# Designing a nanobody against methionine--tRNA ligase

The target is methionine--tRNA ligase from Nitrososphaeria, possibly a single domain of it.

Target sequence: MSKEVPFEEFSRLDIRIGKIVDAQQIAGSKKLIKLTIDIGGVMKTSVAGIGDNYKPDQLSSKLVAIVTNLKPRKVFGIESEVMILAALDGPNVSILQPDKQVSAGSKVT

Starting nanobody, numbered sequentially like the target: QVQLVESGGGLVQVGGSLRLSCVVSGSGFLFSVIGWYRQAPGKRREMVADIDPMGVADYAGSVKGRFTISRDNAKKTSYLQMNNVKPEDTGVYYCRLELFDSYWGQGTQVTVSS

Predicted complex (target, then binder):
């Protein structure tokens, strides 16, 4: 069990809803998908390890929760600028989506 | 407070294998990128491998195919499996935890001998 986290630490994360506008499988990897995500008019790249559970054509236009303010990281030569949030349940990986339709860029709290 | 402790370093022959461990205490492990870096005498500290919370790993070109990074979230531990080591792999290996700030371990020496 993880230790309790003060609210101030949680509130340092910038979590938003993004809209996946493009998804491409990364050459040389079965698991990595390059996502282009609209965050209310700003496009950001995410490299996500969801290819065992998603094909690229299933992802276009989906909304997803993302963390926008982690330091960018290179993966397979691609700068990954944001991290998508997903539920991990053994071999099952499920991206987190809003229950009701909201705009890209909407803040998550 | 966050503390990182590396272990598993030592003397290894060219072509041999070592497994390094980094145990993290404190908060932050589950949401952090965990990285392994190395520094040879007179050189800058360089990235070797890192792995994000989802298990997505990346490698420096010089170690790709020979080294494997992993993480065990239940044990708050990252491993660096070093195979087919070369003299160029000699150095002090540091574990890094990255979320908002960077935290570093004290390092563990790896020496590759012929």
């Amino acid at each position: 069990m993880s230790k309790e986290v003060p609210f101030e630490e949680f509130s340092r994360l910038d979590i938003r809803i993004g809209k996946i506008v493009d998804a491409q499988q990364i050459a040389g990897s079965k698991k990595l998908i390059k996502l282009t995500i609209d965050i209310g008019g700003v496009m950001k790249t995410s490299v996500a390890g969801i290819g065992d559970n998603y094909k690229p054509d299933q992802l276009s236009s989906k909304l997803v929760a993302i963390v926008t303010n982690l330091k960018p990281r290179k993966v397979f030569g691609i700068e990954s600028e944001v991290m998508i949030l997903a539920a991990l349940d053994g071999p099952n990986v499920s991206i987190l989506q809003p229950d009701k339709q909201v705009s890209a860029g909407s803040k998550v709290t | 407070q966050v503390q990182l402790v590396e272990s598993g370093g030592g003397l290894v022959q060219v072509g041999g294998s070592l497994r390094l461990s980094c145990v993290v205490s404190g908060s932050g492990f589950l949401f952090s990128v965990i990285g392994w870096y190395r520094q040879a005498p007179g050189k800058r500290r360089e990235m070797v491998a890192d792995i994000d919370p989802m298990g997505v790993a990346d490698y420096a070109g010089s170690v790709k195919g020979r080294f494997t990074i992993s993480r065990d979230n239940a044990k708050k531990t990252s491993y660096l499996q070093m195979n087919n080591v070369k003299p160029e792999d000699t150095g002090v290996y540091y574990c890094r935890l990255e979320l908002f700030d960077s935290y570093w371990g004290q390092g563990t020496q790896v020496t590759v001998s012929s």

Every structure and outcome here is a computed prediction, not a laboratory measurement.

## Round 1

In the binder's CDR2, D52 forms a salt bridge with target R73, while D58 touches target K74 and V75 and hydrogen-bonds to F76's backbone. What do D52E and D58F do?

Result: The variant ranks lower, and the starting design remains the incumbent. No reliable binding geometry emerges, so contacts cannot explain the loss.

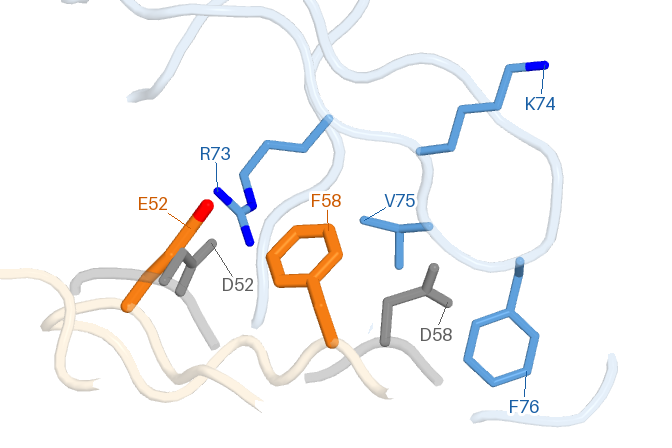
Binder D58F and D52E near target R73 to F76, with old side chains gray, new ones orange and target residues blue. Throughout, dashed lines are the polar contacts of just the one model drawn; a bond that most other predictions lack is treated as absent in the text.

## Round 2

Binder G28, in CDR1, makes no lasting contact. What happens when G28L accompanies D58L, which removes the aspartate beside target K74 to F76?

Result: The pair is expected to enhance affinity and becomes the incumbent. L28 meets target V5 and E9, and L58 lies against R73, although binder V33 and D50 lose some contact with that arginine. Added nonpolar contact probably helps, but neither leucine can take sole credit.

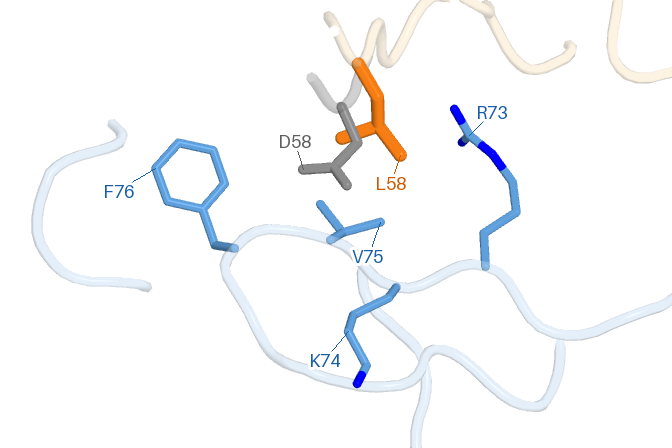
Binder D58L beside target R73, K74, V75 and F76.

## Round 3

In CDR3, binder L99 touches target L70, and F100 touches target R12 and L13. How do L99N and F100L fare?

Result: The calculation strongly favors them, and both are kept. N99 makes a backbone-to-backbone hydrogen bond with target K71, while L100 adds N69 and L70 to its neighbors. Binder F31 also reaches target L70, and V33 and D50 regain contacts with R73, though binder E98 loses its salt bridge to K71. The loop may now sit more snugly.

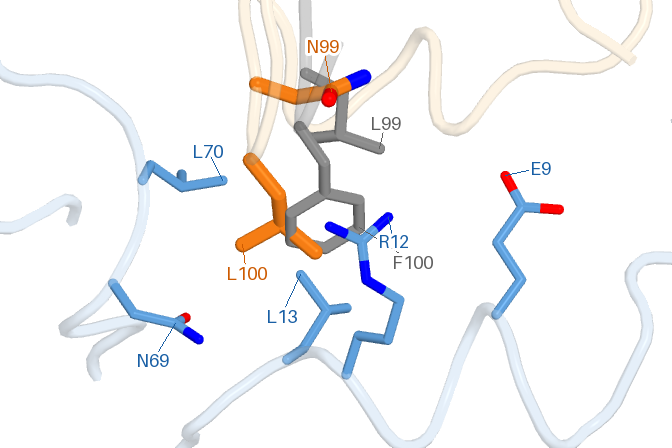
Binder F100L and L99N near target E9, R12, L13, N69 and L70.

## Round 4

Binder D50, in CDR2, holds target R73 through a salt bridge and a backbone hydrogen bond. Binder L58 now contacts target R73, V75 and F76. What follows from D50M and L58I?

Result: They are predicted to be very damaging and are dropped. The complex has no dependable arrangement. Methionine cannot form the salt bridge, a plausible but unproven cause.

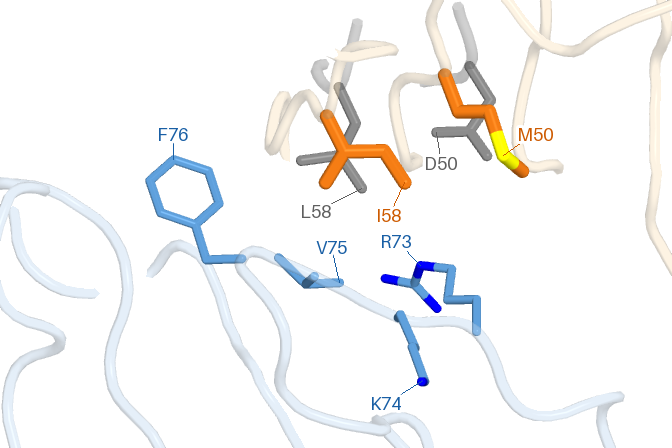
Binder L58I and D50M beside target R73 to F76.

## Round 5

Binder L100 touches target R12, L13, N69 and L70, and binder D101 forms a salt bridge with R12. What is the effect of L100F and D101G?

Result: A large reduction in affinity is expected, so the incumbent stays. F100 reaches only R12 and L13, the salt bridge disappears, and binder N99 loses its backbone bond. Both the bulkier ring and the missing charge could contribute.

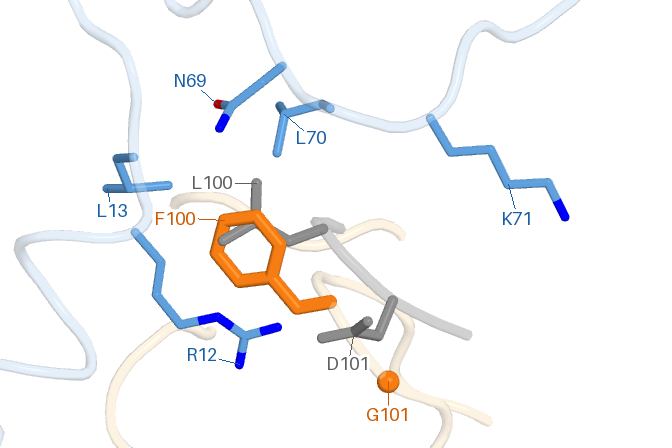
Binder L100F and D101G near target R12, L13 and N69 to K71.

## Round 6

Binder L58 rests on target R73, V75 and F76, and N99 bonds to target K71's backbone. How does the design respond to L58V and N99M?

Result: It ranks lower and is set aside. V58 retains only V75, presumably because it is shorter. M99 touches target L13 and L70 but lacks the backbone bond, and binder L28 and F31 lose contact with L13.

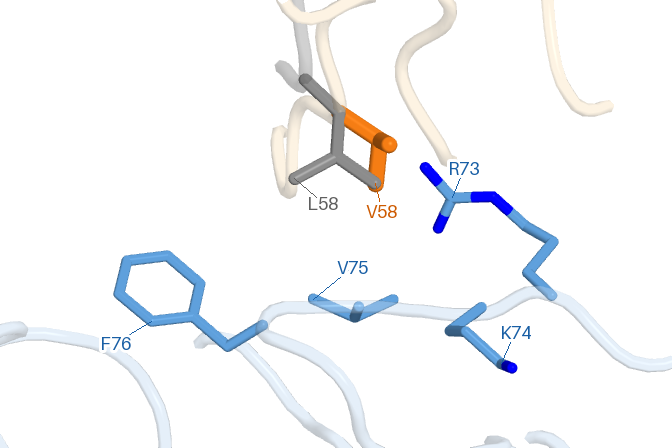
Binder L58V beside target R73 to F76.

## Round 7

In the incumbent, binder L28 contacts target E9 and L13, while N99 bonds to target K71. What about L28Q with N99S?

Result: This pair is strongly disfavored by the calculation and is not kept. Q28 only grazes E9, and S99 scarcely reaches target L70 and K71. Binder E98 recovers its salt bridge to K71, apparently too little to offset the lost packing and backbone bond.

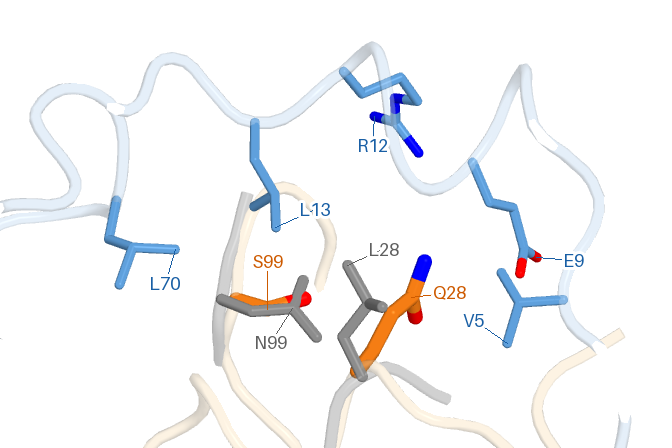
Binder L28Q and N99S near target V5, E9, R12, L13 and L70.

## Round 8

Binder F31, in CDR1, sits against target L13, V67, L70 and L85. Binder V56, in CDR2, touches target L32 and makes a backbone hydrogen bond to R73. Where do F31M and V56I lead?

Result: They are expected to reduce affinity, leaving the incumbent in place. I56 adds target A48 and G49, but M31 trades L70 and L85 for M83, and N99's backbone bond goes. A flexible methionine may fill this hydrophobic patch less well than a ring.

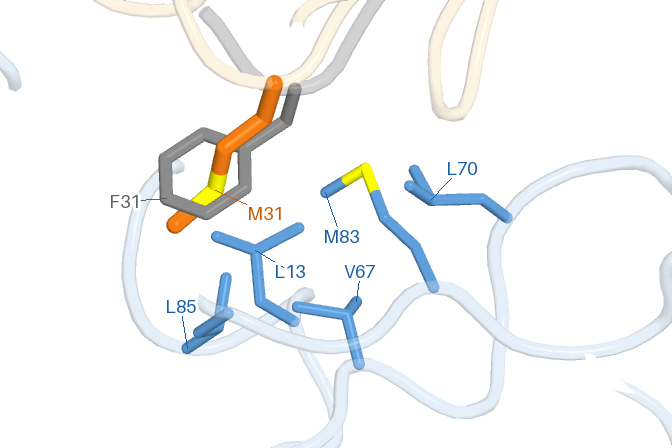
Binder F31M among target L13, V67, L70, M83 and L85.

## Round 9

Binder D50 and D101 form salt bridges with target R73 and R12, respectively. What comes of D50Q and D101E?

Result: The variant ranks far lower and is discarded, with no trustworthy docking. One mutation removes a charge and both lengthen a side chain, so either pairing might be disturbed.

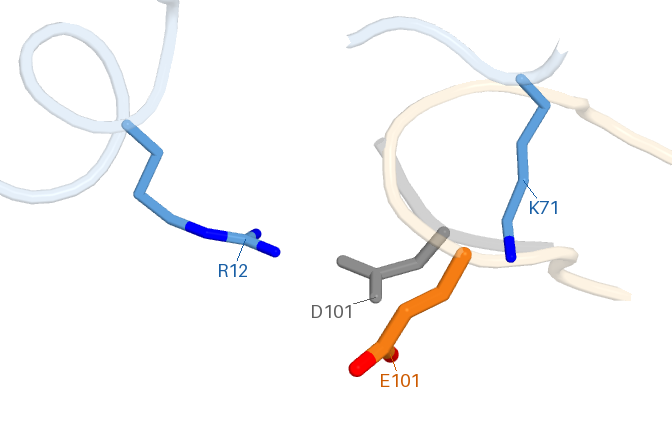
Binder D101E, overlaid on the earlier design's pose, near target R12 and K71.

## Round 10

Binder L28 lies against target E9 and L13, and binder E98, in CDR3, against target K71. What do the shorter side chains of L28S and E98D bring?

Result: The calculation disfavors them, and the incumbent holds. D98 still touches K71, but S28 has no persistent contact and binder F31 leaves target V67 and L70. This suggests that L28 helps seat CDR1.

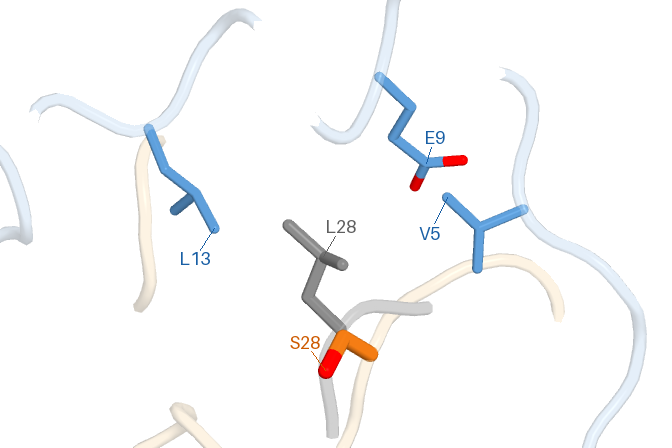
Binder L28S near target V5, E9 and L13.

## Round 11

Binder F31 occupies the hydrophobic patch around target L13 and L70, and D50 pairs with target R73. How are F31W and D50E judged?

Result: They are predicted to be highly damaging and are rejected. No binding mode is well supported. Tryptophan may be too large, or glutamate too long despite keeping the charge.

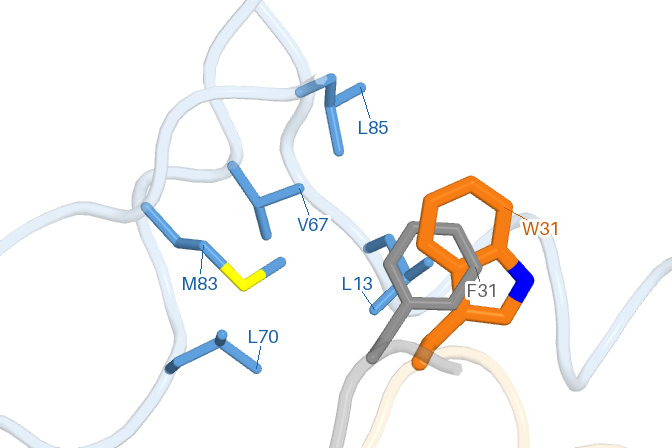
Binder F31W among target L13, V67, L70, M83 and L85.

## Round 12

In CDR1, binder L28 touches target E9 and L13, and V33 touches target R73. What happens with L28G and V33I?

Result: Expected affinity falls sharply, so neither is kept. I33 still meets R73, but G28 makes no stable contact, and F31 again loses target V67 and L70. The missing leucine is the likelier cause.

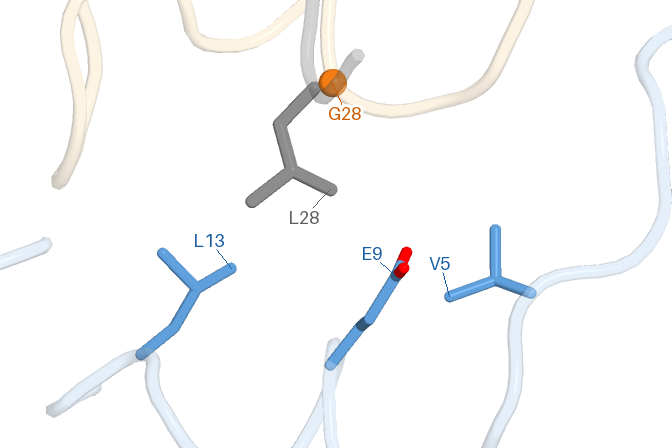
Binder L28G near target V5, E9 and L13.

## Round 13

Binder A57, in CDR2, only brushes target R73. What if A57M is paired with L28G, which removes the side chain touching target E9 and L13?

Result: This design ranks far below the incumbent, which stays. M57 hardly engages R73, and G28 holds no contact. Binder S27 gains a hydrogen bond to E9, but F31 loses target L70 and L58 loses F76. Methionine seems to offer nothing that replaces the leucine's packing.

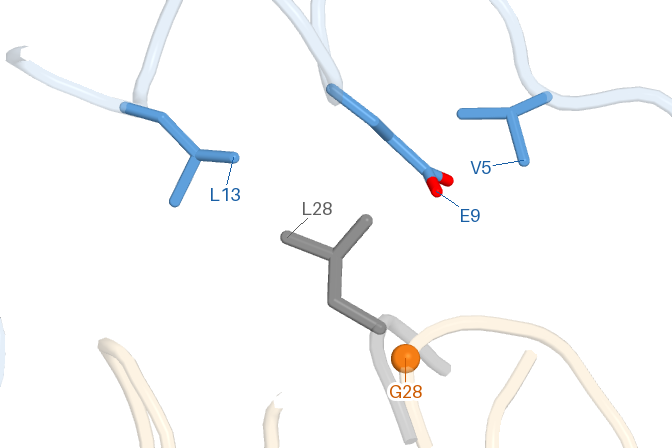
Binder L28G with target V5, E9 and L13.

## Round 14

Binder D52 forms a salt bridge with target R73, as D101 does with target R12. How do D52E and D101P turn out?

Result: The calculation heavily disfavors the pair, and it is dropped. As with the earlier D52E variant, the binder's placement is uncertain. Glutamate may overreach, while proline removes a charge and constrains the backbone.

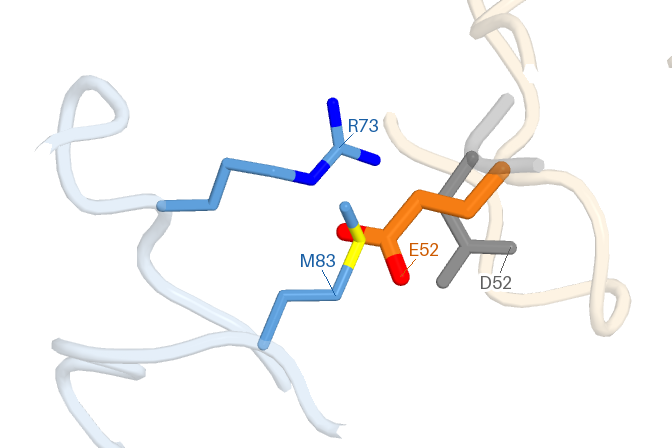
Binder D52E near target R73 and M83.

## Round 15

Binder L28 contacts target E9 and L13, and N99 bonds to target K71's backbone. What do L28G and N99F do together?

Result: They are predicted to be severely damaging, and the incumbent is unchanged. F99 touches target L13 and L70 without the backbone bond, G28 is disengaged, and F31 exchanges target V67 and L70 for M83. Asparagine may support a loop shape that the other residues tried at 99 do not.

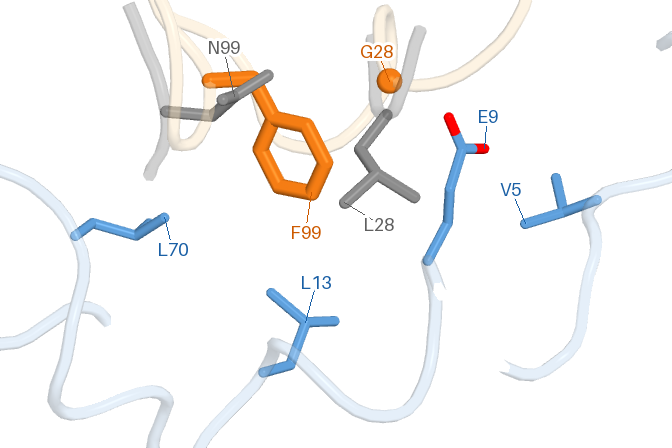
Binder N99F and L28G near target V5, E9, L13 and L70.

## Round 16

Binder L28 touches target E9 and L13, while V56 touches target L32 and bonds to R73. What is the effect of L28I and V56L?

Result: The variant ranks much lower and is not retained. No credible complex is predicted, so it is unclear why such conservative mutations cost so much.

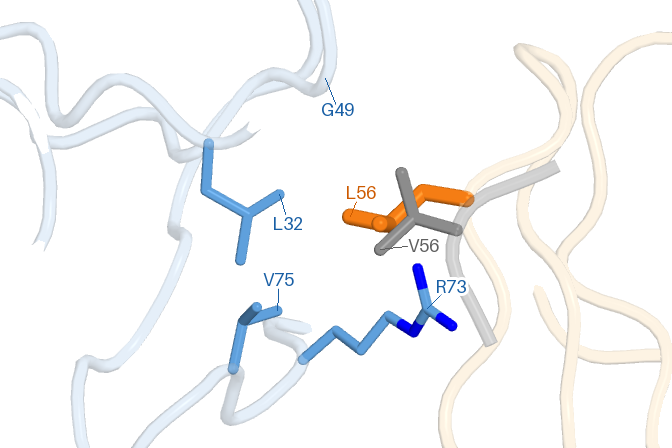
Binder V56L near target L32, G49, R73 and V75.

## Round 17

Binder S27, in CDR1, only skims target E9, and S102, in CDR3, only skims target K71. What do S27Y and S102T change?

Result: The pair is predicted to be advantageous and becomes the incumbent. Y27 spreads over target V5, P6 and E9, while binder L28 gives up E9. T102 remains marginal to the interface, so the ring probably supplies the gain, though it is not tested alone.

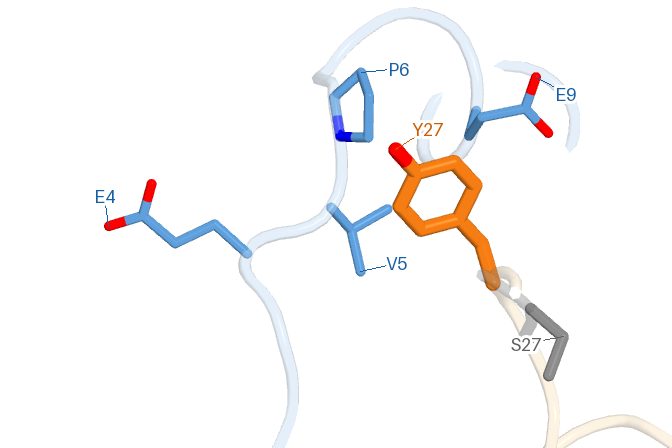
Binder S27Y beside target E4, V5, P6 and E9.

## The resulting design

The best design carries S27Y, G28L, D58L, L99N, F100L and S102T. It ranks far above the start, and its interface is predicted with confidence.

Final sequence: QVQLVESGGGLVQVGGSLRLSCVVSGYLFLFSVIGWYRQAPGKRREMVADIDPMGVALYAGSVKGRFTISRDNAKKTSYLQMNNVKPEDTGVYYCRLENLDTYWGQGTQVTVSS

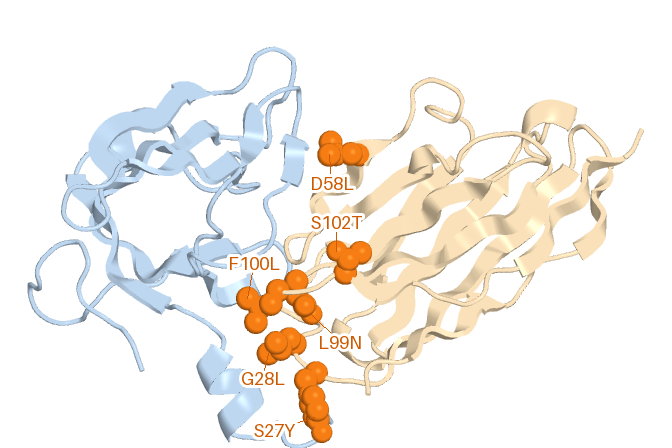
The final complex, with the target pale blue, the binder pale orange and side chains that differ from the start as orange spheres.

## What does this target want from a binder?

The predictions favor aspartates facing the target's arginines: binder D50 and D52 at R73, and D101 at R12. Every variant replacing one ranks lower, even with glutamate.

They also favor well-fitted hydrophobic side chains. Binder L28, F31 and L100 gather around target L13, with the latter two also reaching L70, and Y27 covers target V5 and P6. In CDR2, binder V56 meets target L32, and L58 spans R73, V75 and F76. Binder P53 and M54, never varied, cover target M83 and I84. At binder position 99, asparagine is preferred, accompanied by a backbone bond to target K71.

The calculations argue against small or polar residues at binder position 28, phenylalanine at 100, and assuming that similar side chains are interchangeable. Restoring binder E98's salt bridge to target K71 rescues no variant. Because all mutations come in pairs, these preferences for single positions remain inferences.